Reading a nanobody interface on adenosylcobinamide kinase

A tryptophan, set in a loop between an aspartate and a threonine, is the most distinctive residue of this site on adenosylcobinamide kinase from Eubacteriales. Nearby, a helix runs into a glutamate-rich loop. The binder is a 121-residue nanobody. Every verdict on binding comes from a predicted rating of the interface, and the structures too are computed rather than measured.

Target sequence: MKLIVGGMAQGKTAYLQKMAPRAVQNMADGRKWDWTSGEKPAAISHLEELIRRLLAEQEEPIAWLERYVKGSPKTVFLCTEVGNGIVPMKREERDWRETVGRACCMLAKQAHCVVRVSCGIGIVIKGEWQ

Starting nanobody: QVQLVESGGGLVQAGGSLRLSCAASGYTDGIRRYGWFRQAPGKEREGVAAMFLRSNIILYADSVKGRFTISRDKGKNTVYLQMDSLKPEDTATYYCAAYYRTPGGERYLQWGQGTQVTVSS

The two are predicted to dock like this:
Amino acid sequence: MKLIVGGMAQGKTAYLQKMAPRAVQNMADGRKWDWTSGEKPAAISHLEELIRRLLAEQEEPIAWLERYVKGSPKTVFLCTEVGNGIVPMKREERDWRETVGRACCMLAKQAHCVVRVSCGIGIVIKGEWQ
Amino acid sequence: QVQLVESGGGLVQAGGSLRLSCAASGYTDGIRRYGWFRQAPGKEREGVAAMFLRSNIILYADSVKGRFTISRDKGKNTVYLQMDSLKPEDTATYYCAAYYRTPGGERYLQWGQGTQVTVSS
């Protein structure tokens, strides 16, 4: 399993297209993917939005991801790094941001490769691509 | 267990309409998502529409947005797919699916038998 993280619009999908174009051809968008379909895509983009949808459906996102990775150990996850704002936020927004952070930490511990993409440049921060 | 029975398929001319029905029975209280899927001969099954019951999120495949509408009659445990402006490429077997959770936390994806939709040019 691989994890790609980076800020919004930093080029995570473009990086994956360069490194594994076949994974992009079989990529689900976490904003609109029916995660209950039984489908097993090679990559899942917008993991932060998939987590938001799991919370809205009253699923447990960390437990869900642990089960998913067990069944799909070669998946590439692309996740937007969500910020630590000092502006007051709704409780649901704070829960979401915390859950995304915890999910990325759990995935990074299990991943054999973690990449941060910034300004179109990928930096391997754990393991190796391959 | 959940049982699903589709109906409403048939032969229709391009530009026409059909309404598919999916009647759910058994343990319906645990259903969290209804979905419609389709499979054309020689192709993989693809998602068409989904309705998530706790969040009220509705999803459509790009190929059917604006033409297909998923809806539900809560009192009859029935979900519908209204298909308007049908095209020959919509020809497929259409399946209803329900994702549900048991009181014990088990998760299941149940499929119906499918109903054939044929759109003639």
């Amino acid at each position: 399993m691989k994890l790609i993280v980076g800020g919004m619009a930093q080029g995570k999908t473009a990086y994956l297209q360069k490194m594994a174009p076949r994974a992009v051809q079989n990529m689900a968008d976490g904003r609109k993917w029916d995660w209950t379909s039984g489908e097993k895509p090679a990559a899942i983009s917008h993991l932060e939005e998939l987590i938001r949808r799991l919370l809205a459906e009253q699923e447990e996102p960390i437990a869900w991801l642990e089960r998913y990775v067990k069944g799909s150990p070669k998946t590439v996850f692309l996740c937007t790094e969500v910020g630590n704002g000092i502006v007051p936020m709704k409780r649901e927004e704070r829960d979401w941001r915390e859950t995304v952070g915890r999910a990325c930490c759990m995935l990074a511990k299990q991943a054999h490769c973690v990449v941060r993409v910034s300004c179109g440049i990928g930096i391997v921060i754990k393991g190796e691509w391959q | 267990q959940v049982q699903l029975v589709e109906s409403g398929g048939g032969l229709v001319q391009a530009g026409g309409s059909l309404r598919l029905s999916c009647a759910a029975s058994g343990y319906t209280d645990g259903i969290r998502r209804y979905g419609w899927f389709r499979q054309a001969p020689g192709k993989e099954r693809e998602g068409v529409a989904a309705m998530f019951l706790r969040s009220n999120i509705i999803l459509y495949a790009d190929s059917v947005k604006g033409r297909f509408t998923i809806s539900r009659d809560k009192g009859k445990n029935t979900v519908y797919l209204q298909m308007d402006s049908l095209k020959p490429e919509d020809t497929a077997t259409y399946y209803c699916a329900a994702y549900y959770r048991t009181p014990g936390g088990e998760r299941y994806l149940q499929w119906g038998q499918g109903t054939q939709v044929t759109v003639s040019s």

Numbering is sequential along each chain and follows no antibody scheme. All substitutions are in the nanobody, and each mutant is made from and compared with the current lead, initially the starting design.

In CDR2, F52 lies against target D34, W35, T36 and E57, and L59 against target K32 and D34. What follows from F to G at position 52 with L to N at position 59?

Prediction: The modelled interaction gets much weaker, and no reliable pose emerges. Removing the ring and making the leucine polar probably sacrifices packing, though the two effects cannot be separated.

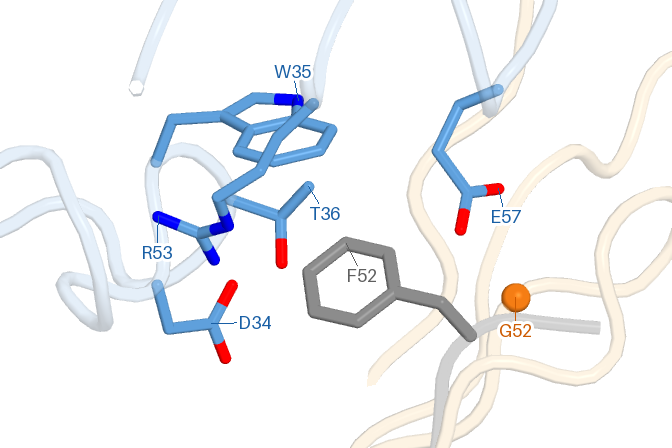
F to G at position 52 near target D34, W35, T36 and E57, with the old side chain gray, the new residue orange and the target blue. The close-ups each come from a single predicted structure, whose polar contacts are dashed; the text goes by what most predictions agree on, which may be fewer bonds.

CDR2's S55 touches target A56 and hydrogen-bonds to target E57, while CDR3's R101 forms a salt bridge with target E59. How does S to R at position 55 fare alongside R to K at position 101?

Prediction: The pair is computed to be strongly unfavorable, leaving the placement uncertain. Lysine keeps the charge, so the likelier problem is a long arginine crowding the serine's spot.

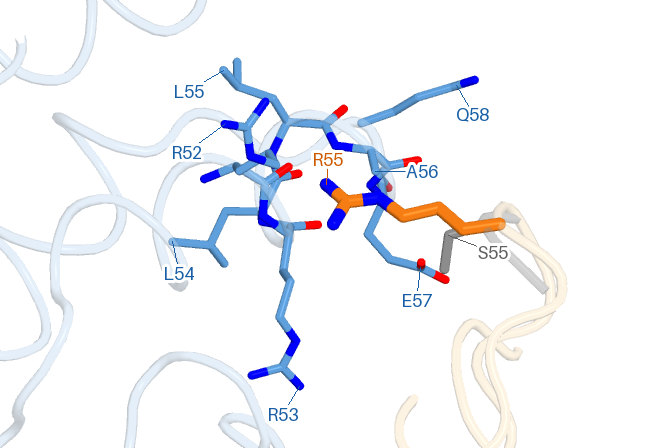
S to R at position 55, overlaid on the earlier pose near target A56, E57 and Q58.

Next to the F52 ring, the backbone of binder L53 hydrogen-bonds to target E57. What about F to L at position 52 with L to Y at position 53?

Prediction: This mutant is far inferior by the score and has no dependable pose. Leucine may cover the tryptophan loop poorly, or tyrosine may disturb CDR2.

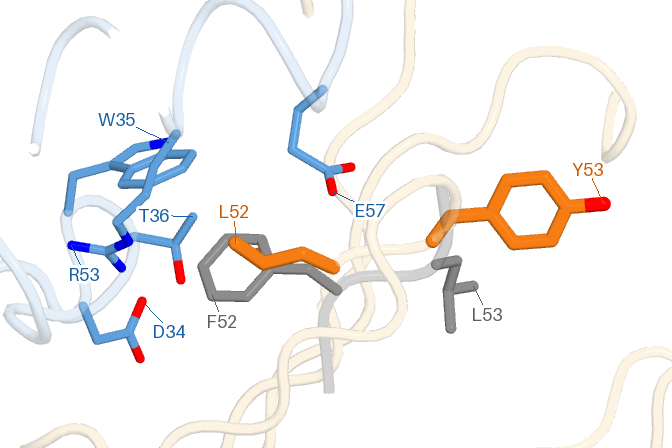
F to L at position 52 and L to Y at position 53, near target D34, W35, T36 and E57.

CDR2's R54 rests on and hydrogen-bonds to target E57 and Q58, and S55 also bonds to that glutamate. What happens with R to Y at position 54 and S to F at position 55?

Prediction: The modelled interface deteriorates sharply, with no convincing arrangement. Two rings plausibly fit badly where a cation and a small hydroxyl met the acidic helix end.

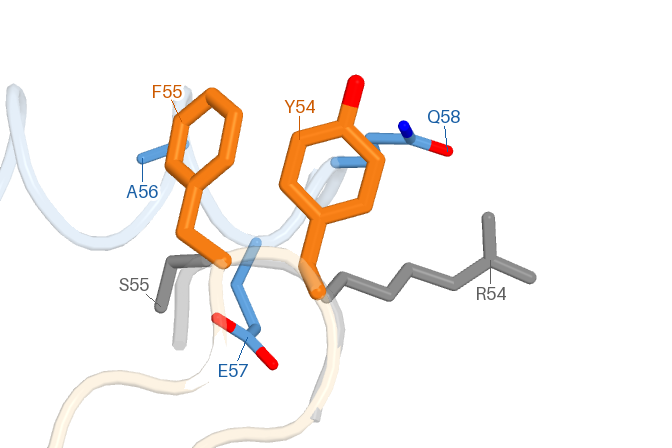
R to Y at position 54 and S to F at position 55, superimposed on the earlier pose by target A56, E57 and Q58.

Binder S55 meets target A56 and E57, whereas I57, also in CDR2, only grazes target R53. What comes of S to T at position 55 with I to T at position 57?

Prediction: The modelled interface improves, and this mutant becomes the current lead. Binder T55 packs against both target A56 and E57, keeping one hydrogen bond to the glutamate, which binder T57 just brushes. Binder R54 trades its backbone bond to target E57 for a bond to the backbone of target A56. Threonine at 55 may help by adding a methyl while retaining a hydroxyl, but neither substitution is tested alone.

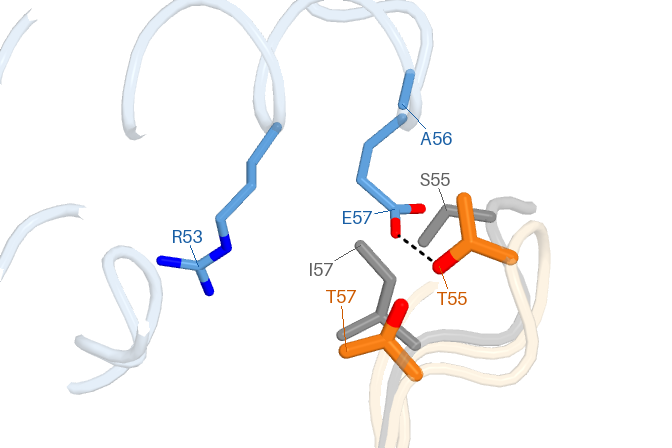
S to T at position 55 and I to T at position 57, beside target R53, A56 and E57.

CDR1's R32 hydrogen-bonds to the backbone of target E57, and CDR3's L109 skims target T36, S37 and G38. How do R to L at position 32 and L to I at position 109 perform together?

Prediction: They are computed to be highly unfavorable, and the pose becomes unreliable. Leucine's side chain cannot donate the arginine's hydrogen bond, though isoleucine's branching could also contribute.

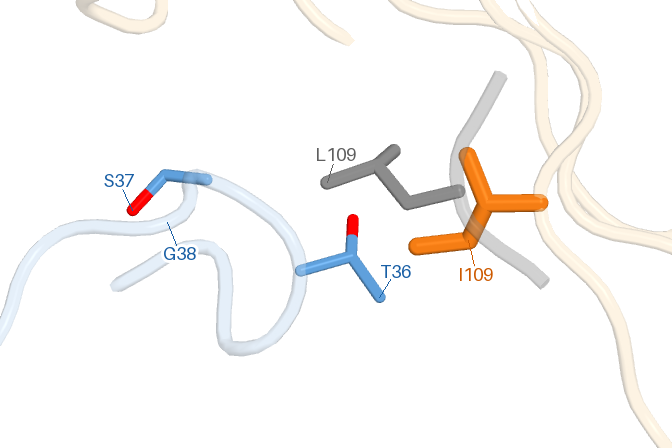
L to I at position 109, near target T36, S37 and G38.

CDR1's R33 packs on target D34 and T36, forming a salt bridge with the first and hydrogen bonds with the second. What does R to E at position 33 do?

Prediction: The modelled interaction gets far weaker, without a trustworthy pose. Charge reversal likely turns attraction to the aspartate into repulsion and removes the donors serving the threonine.

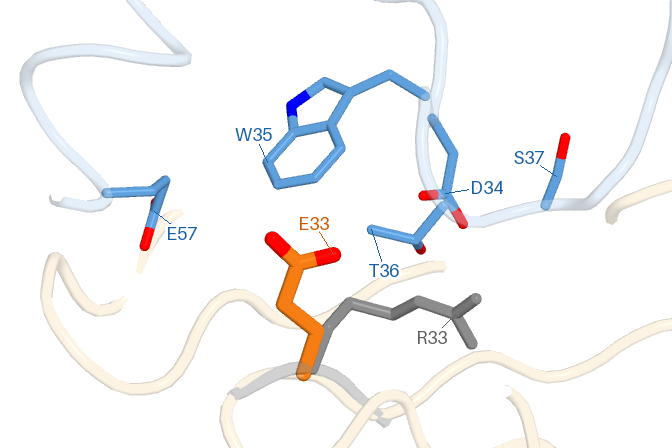
R to E at position 33, laid onto the earlier pose near target D34 and T36.

CDR2's A50 lightly contacts target D34, part of the patch under binder F52. What results from A to S at position 50 with F to L at position 52?

Prediction: The modelled interface deteriorates greatly, and no clear pose forms. Leucine at 52 has now fared badly with two different partners, which casts suspicion on losing the ring.

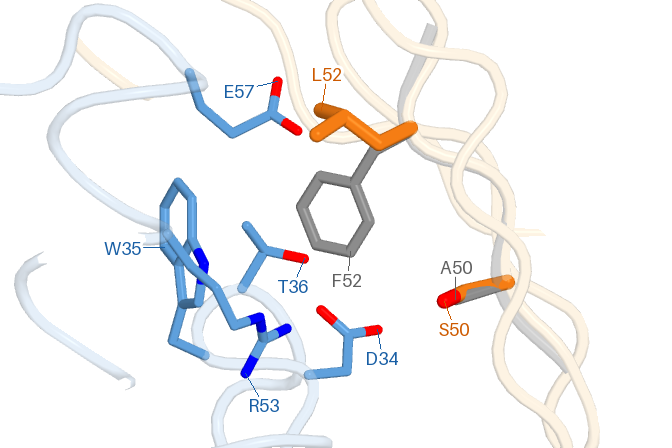
A to S at position 50 and F to L at position 52, overlaid on the earlier pose by target D34, W35 and T36.

CDR3's Y99 shares target W35 and T36 with binder F52 and hydrogen-bonds to target E59. What is the effect of F to L at position 52 with Y to N at position 99?

Prediction: By the score the mutant is greatly inferior, its placement unresolved. The tryptophan loses both aromatic partners, a plausible cause, but the tyrosine's own share is unknown.

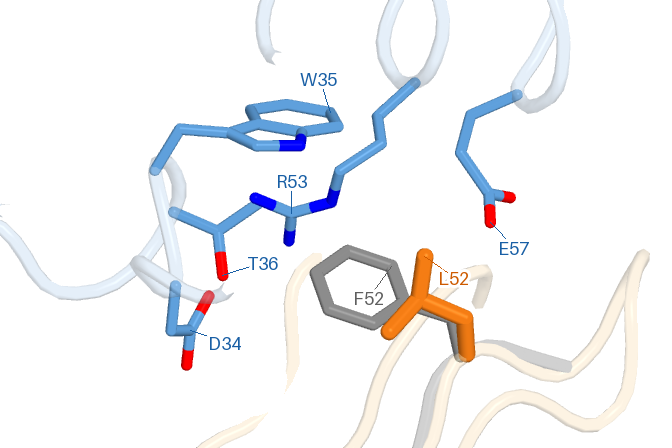
F to L at position 52, superimposed on the earlier pose near target D34, W35, T36 and E57.

Binder R32 bonds to the backbone of target E57, a residue that binder T57 scarcely reaches. What about R to T at position 32 with T to N at position 57?

Prediction: This combination is computed to be very unfavorable and yields no credible pose. Threonine is probably too short to replace the arginine, although the asparagine may matter too.

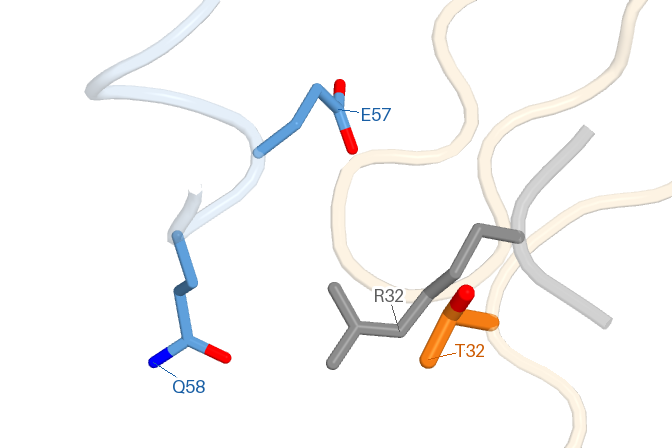
R to T at position 32, near target E57 and Q58.

CDR2's N56 has no consistent contact with the target. How does N to E at position 56 fare?

Prediction: The modelled interaction is essentially unchanged, and the current lead stays. The glutamate likewise finds no lasting partner, which may be why its charge is tolerated.

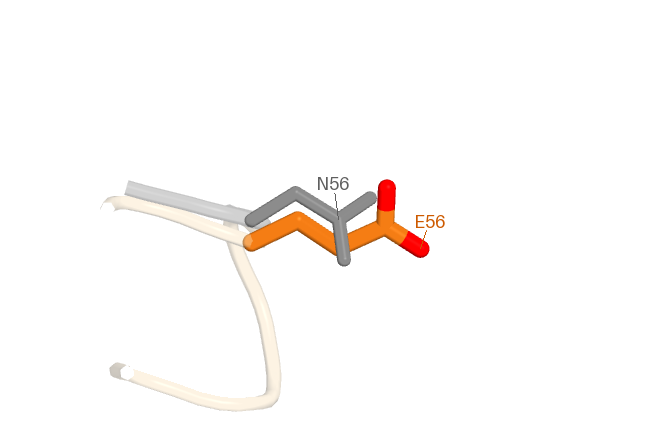
N to E at position 56, with no target residue close enough to be drawn.

Binder L59 leans on target K32 and D34. What happens with L to E at position 59?

Prediction: The modelled interaction gets much weaker, and the pose is no longer dependable. Despite the nearby lysine, glutamate probably gives up nonpolar packing and repels the aspartate.

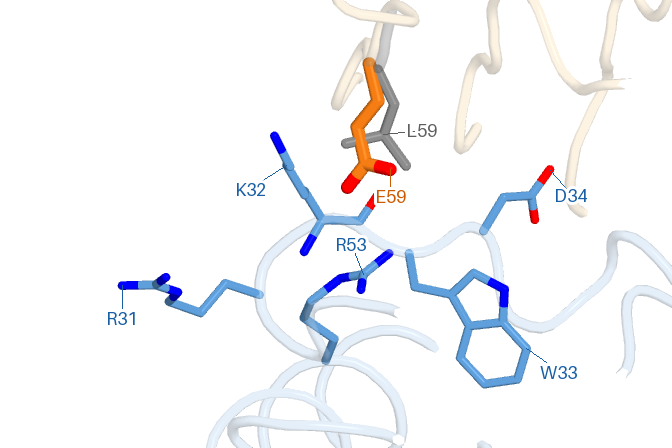
L to E at position 59, laid onto the earlier pose beside target K32 and D34.

Binder R101 pairs with target E59. What does R to K at position 101 do alone?

Prediction: The mutant is about level by the score and is not carried forward. Lysine loses the salt bridge and only brushes target Q58, so that bridge seems dispensable here. This points toward arginine at 55 as the trouble in the earlier pair.

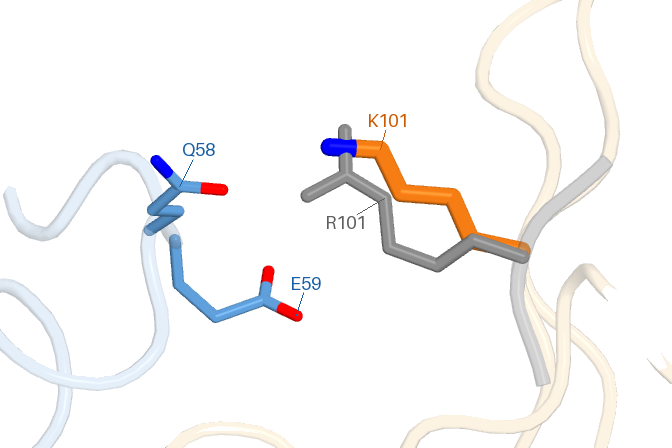
R to K at position 101, near target Q58 and E59.

Binder R54 contacts target A56, E57 and Q58, and binder L59 covers target K32 and D34. What follows from R to T at position 54 with L to E at position 59?

Prediction: The modelled interface deteriorates severely, leaving no settled pose. Glutamate at 59 does that alone, so little can be inferred about threonine at 54.

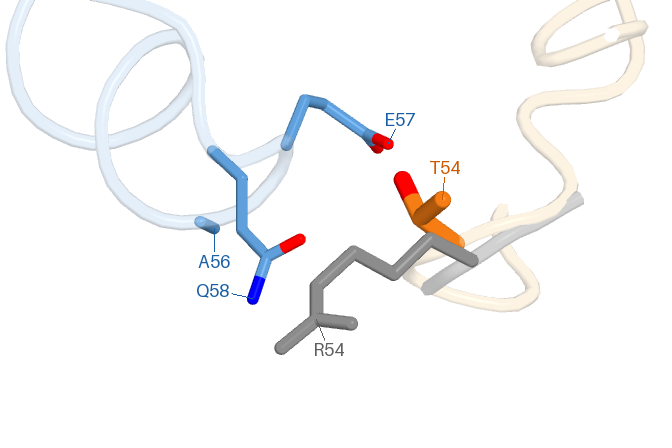
R to T at position 54, overlaid on the earlier pose by target A56, E57 and Q58.

Binder L109 makes only glancing contact with target T36, S37 and G38. What comes of L to Y at position 109?

Prediction: The modelled interaction gets stronger, making this the current lead. The tyrosine packs against target T36. Elsewhere, binder R32 gains a hydrogen bond to the backbone of target Q58, binder Y99 packs on target E59, and binder R101 adds a salt bridge with target E60. The larger ring may fill a gap and settle the neighboring loops.

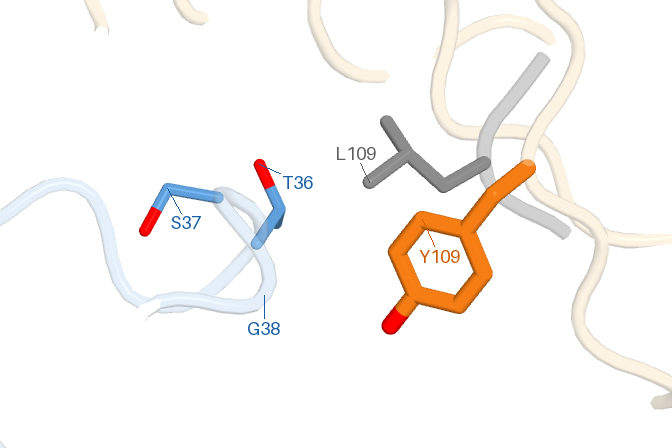
L to Y at position 109, near target T36, S37 and G38.

Binder F52 still covers target D34, W35, T36 and E57, with binder L59 on target K32 and D34. How does F to K at position 52 fare with L to W at position 59?

Prediction: The result is computed to be strongly unfavorable, with no reliable placement. Lysine lacks the ring's flat surface despite having acids nearby, and tryptophan may be too bulky.

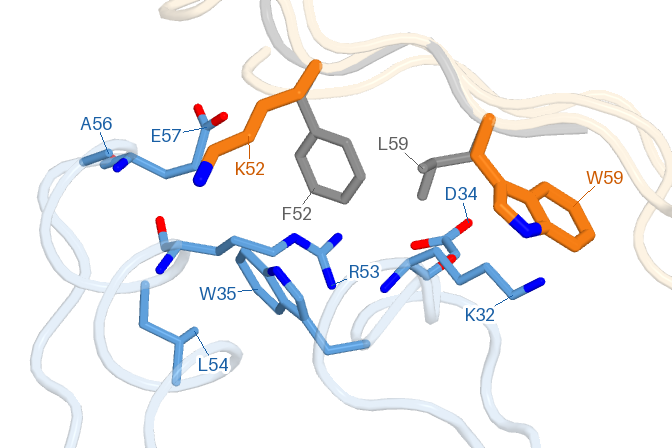
F to K at position 52 and L to W at position 59, superimposed on the earlier pose near target K32, D34, W35 and E57.

Binder R32 now hydrogen-bonds to the backbone of target E57 and Q58 and forms a salt bridge with target E59. What does R to K at position 32 do?

Prediction: This mutant is inferior by the score. Lysine merely grazes target E59, suggesting that charge alone cannot replace arginine's reach and spread of hydrogen-bond donors.

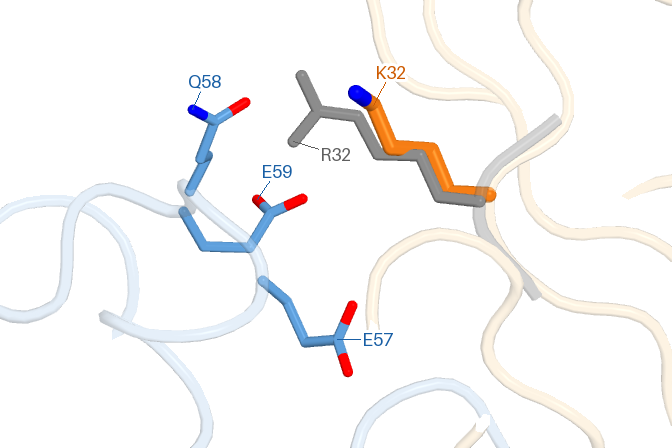
R to K at position 32, near target E57, Q58 and E59.

The best design overall carries S to T at position 55, I to T at position 57 and L to Y at position 109. Its modelled interface is confidently placed and far superior to the start by the score.

Final nanobody: QVQLVESGGGLVQAGGSLRLSCAASGYTDGIRRYGWFRQAPGKEREGVAAMFLRTNTILYADSVKGRFTISRDKGKNTVYLQMDSLKPEDTATYYCAAYYRTPGGERYYQWGQGTQVTVSS

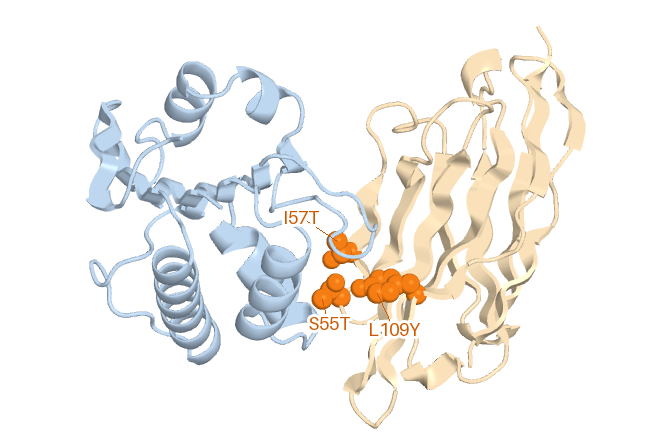
The final complex, with the target pale blue, the nanobody pale orange and side chains that differ from the start as orange spheres.

For this target, the predictions favor arginines at binder positions 32 and 33, the first reaching target E57 through E59 and the second holding target D34 and T36. They favor aromatic cover over target W35 and T36, supplied by binder F52, Y99 and Y109, although 52 and 99 are only ever changed in pairs. Leucine suits binder position 59. At the target's helix end, the favored arrangement is binder R54 beside a small hydroxyl-bearing residue at 55, with threonine at both 55 and 57 in the best design. Glutamate at binder position 56 and lysine at 101 appear tolerated. The predictions argue against acids at 33 or 59, replacing the arginine at 32 and, less conclusively, bulk at 55 or loss of the ring at 52.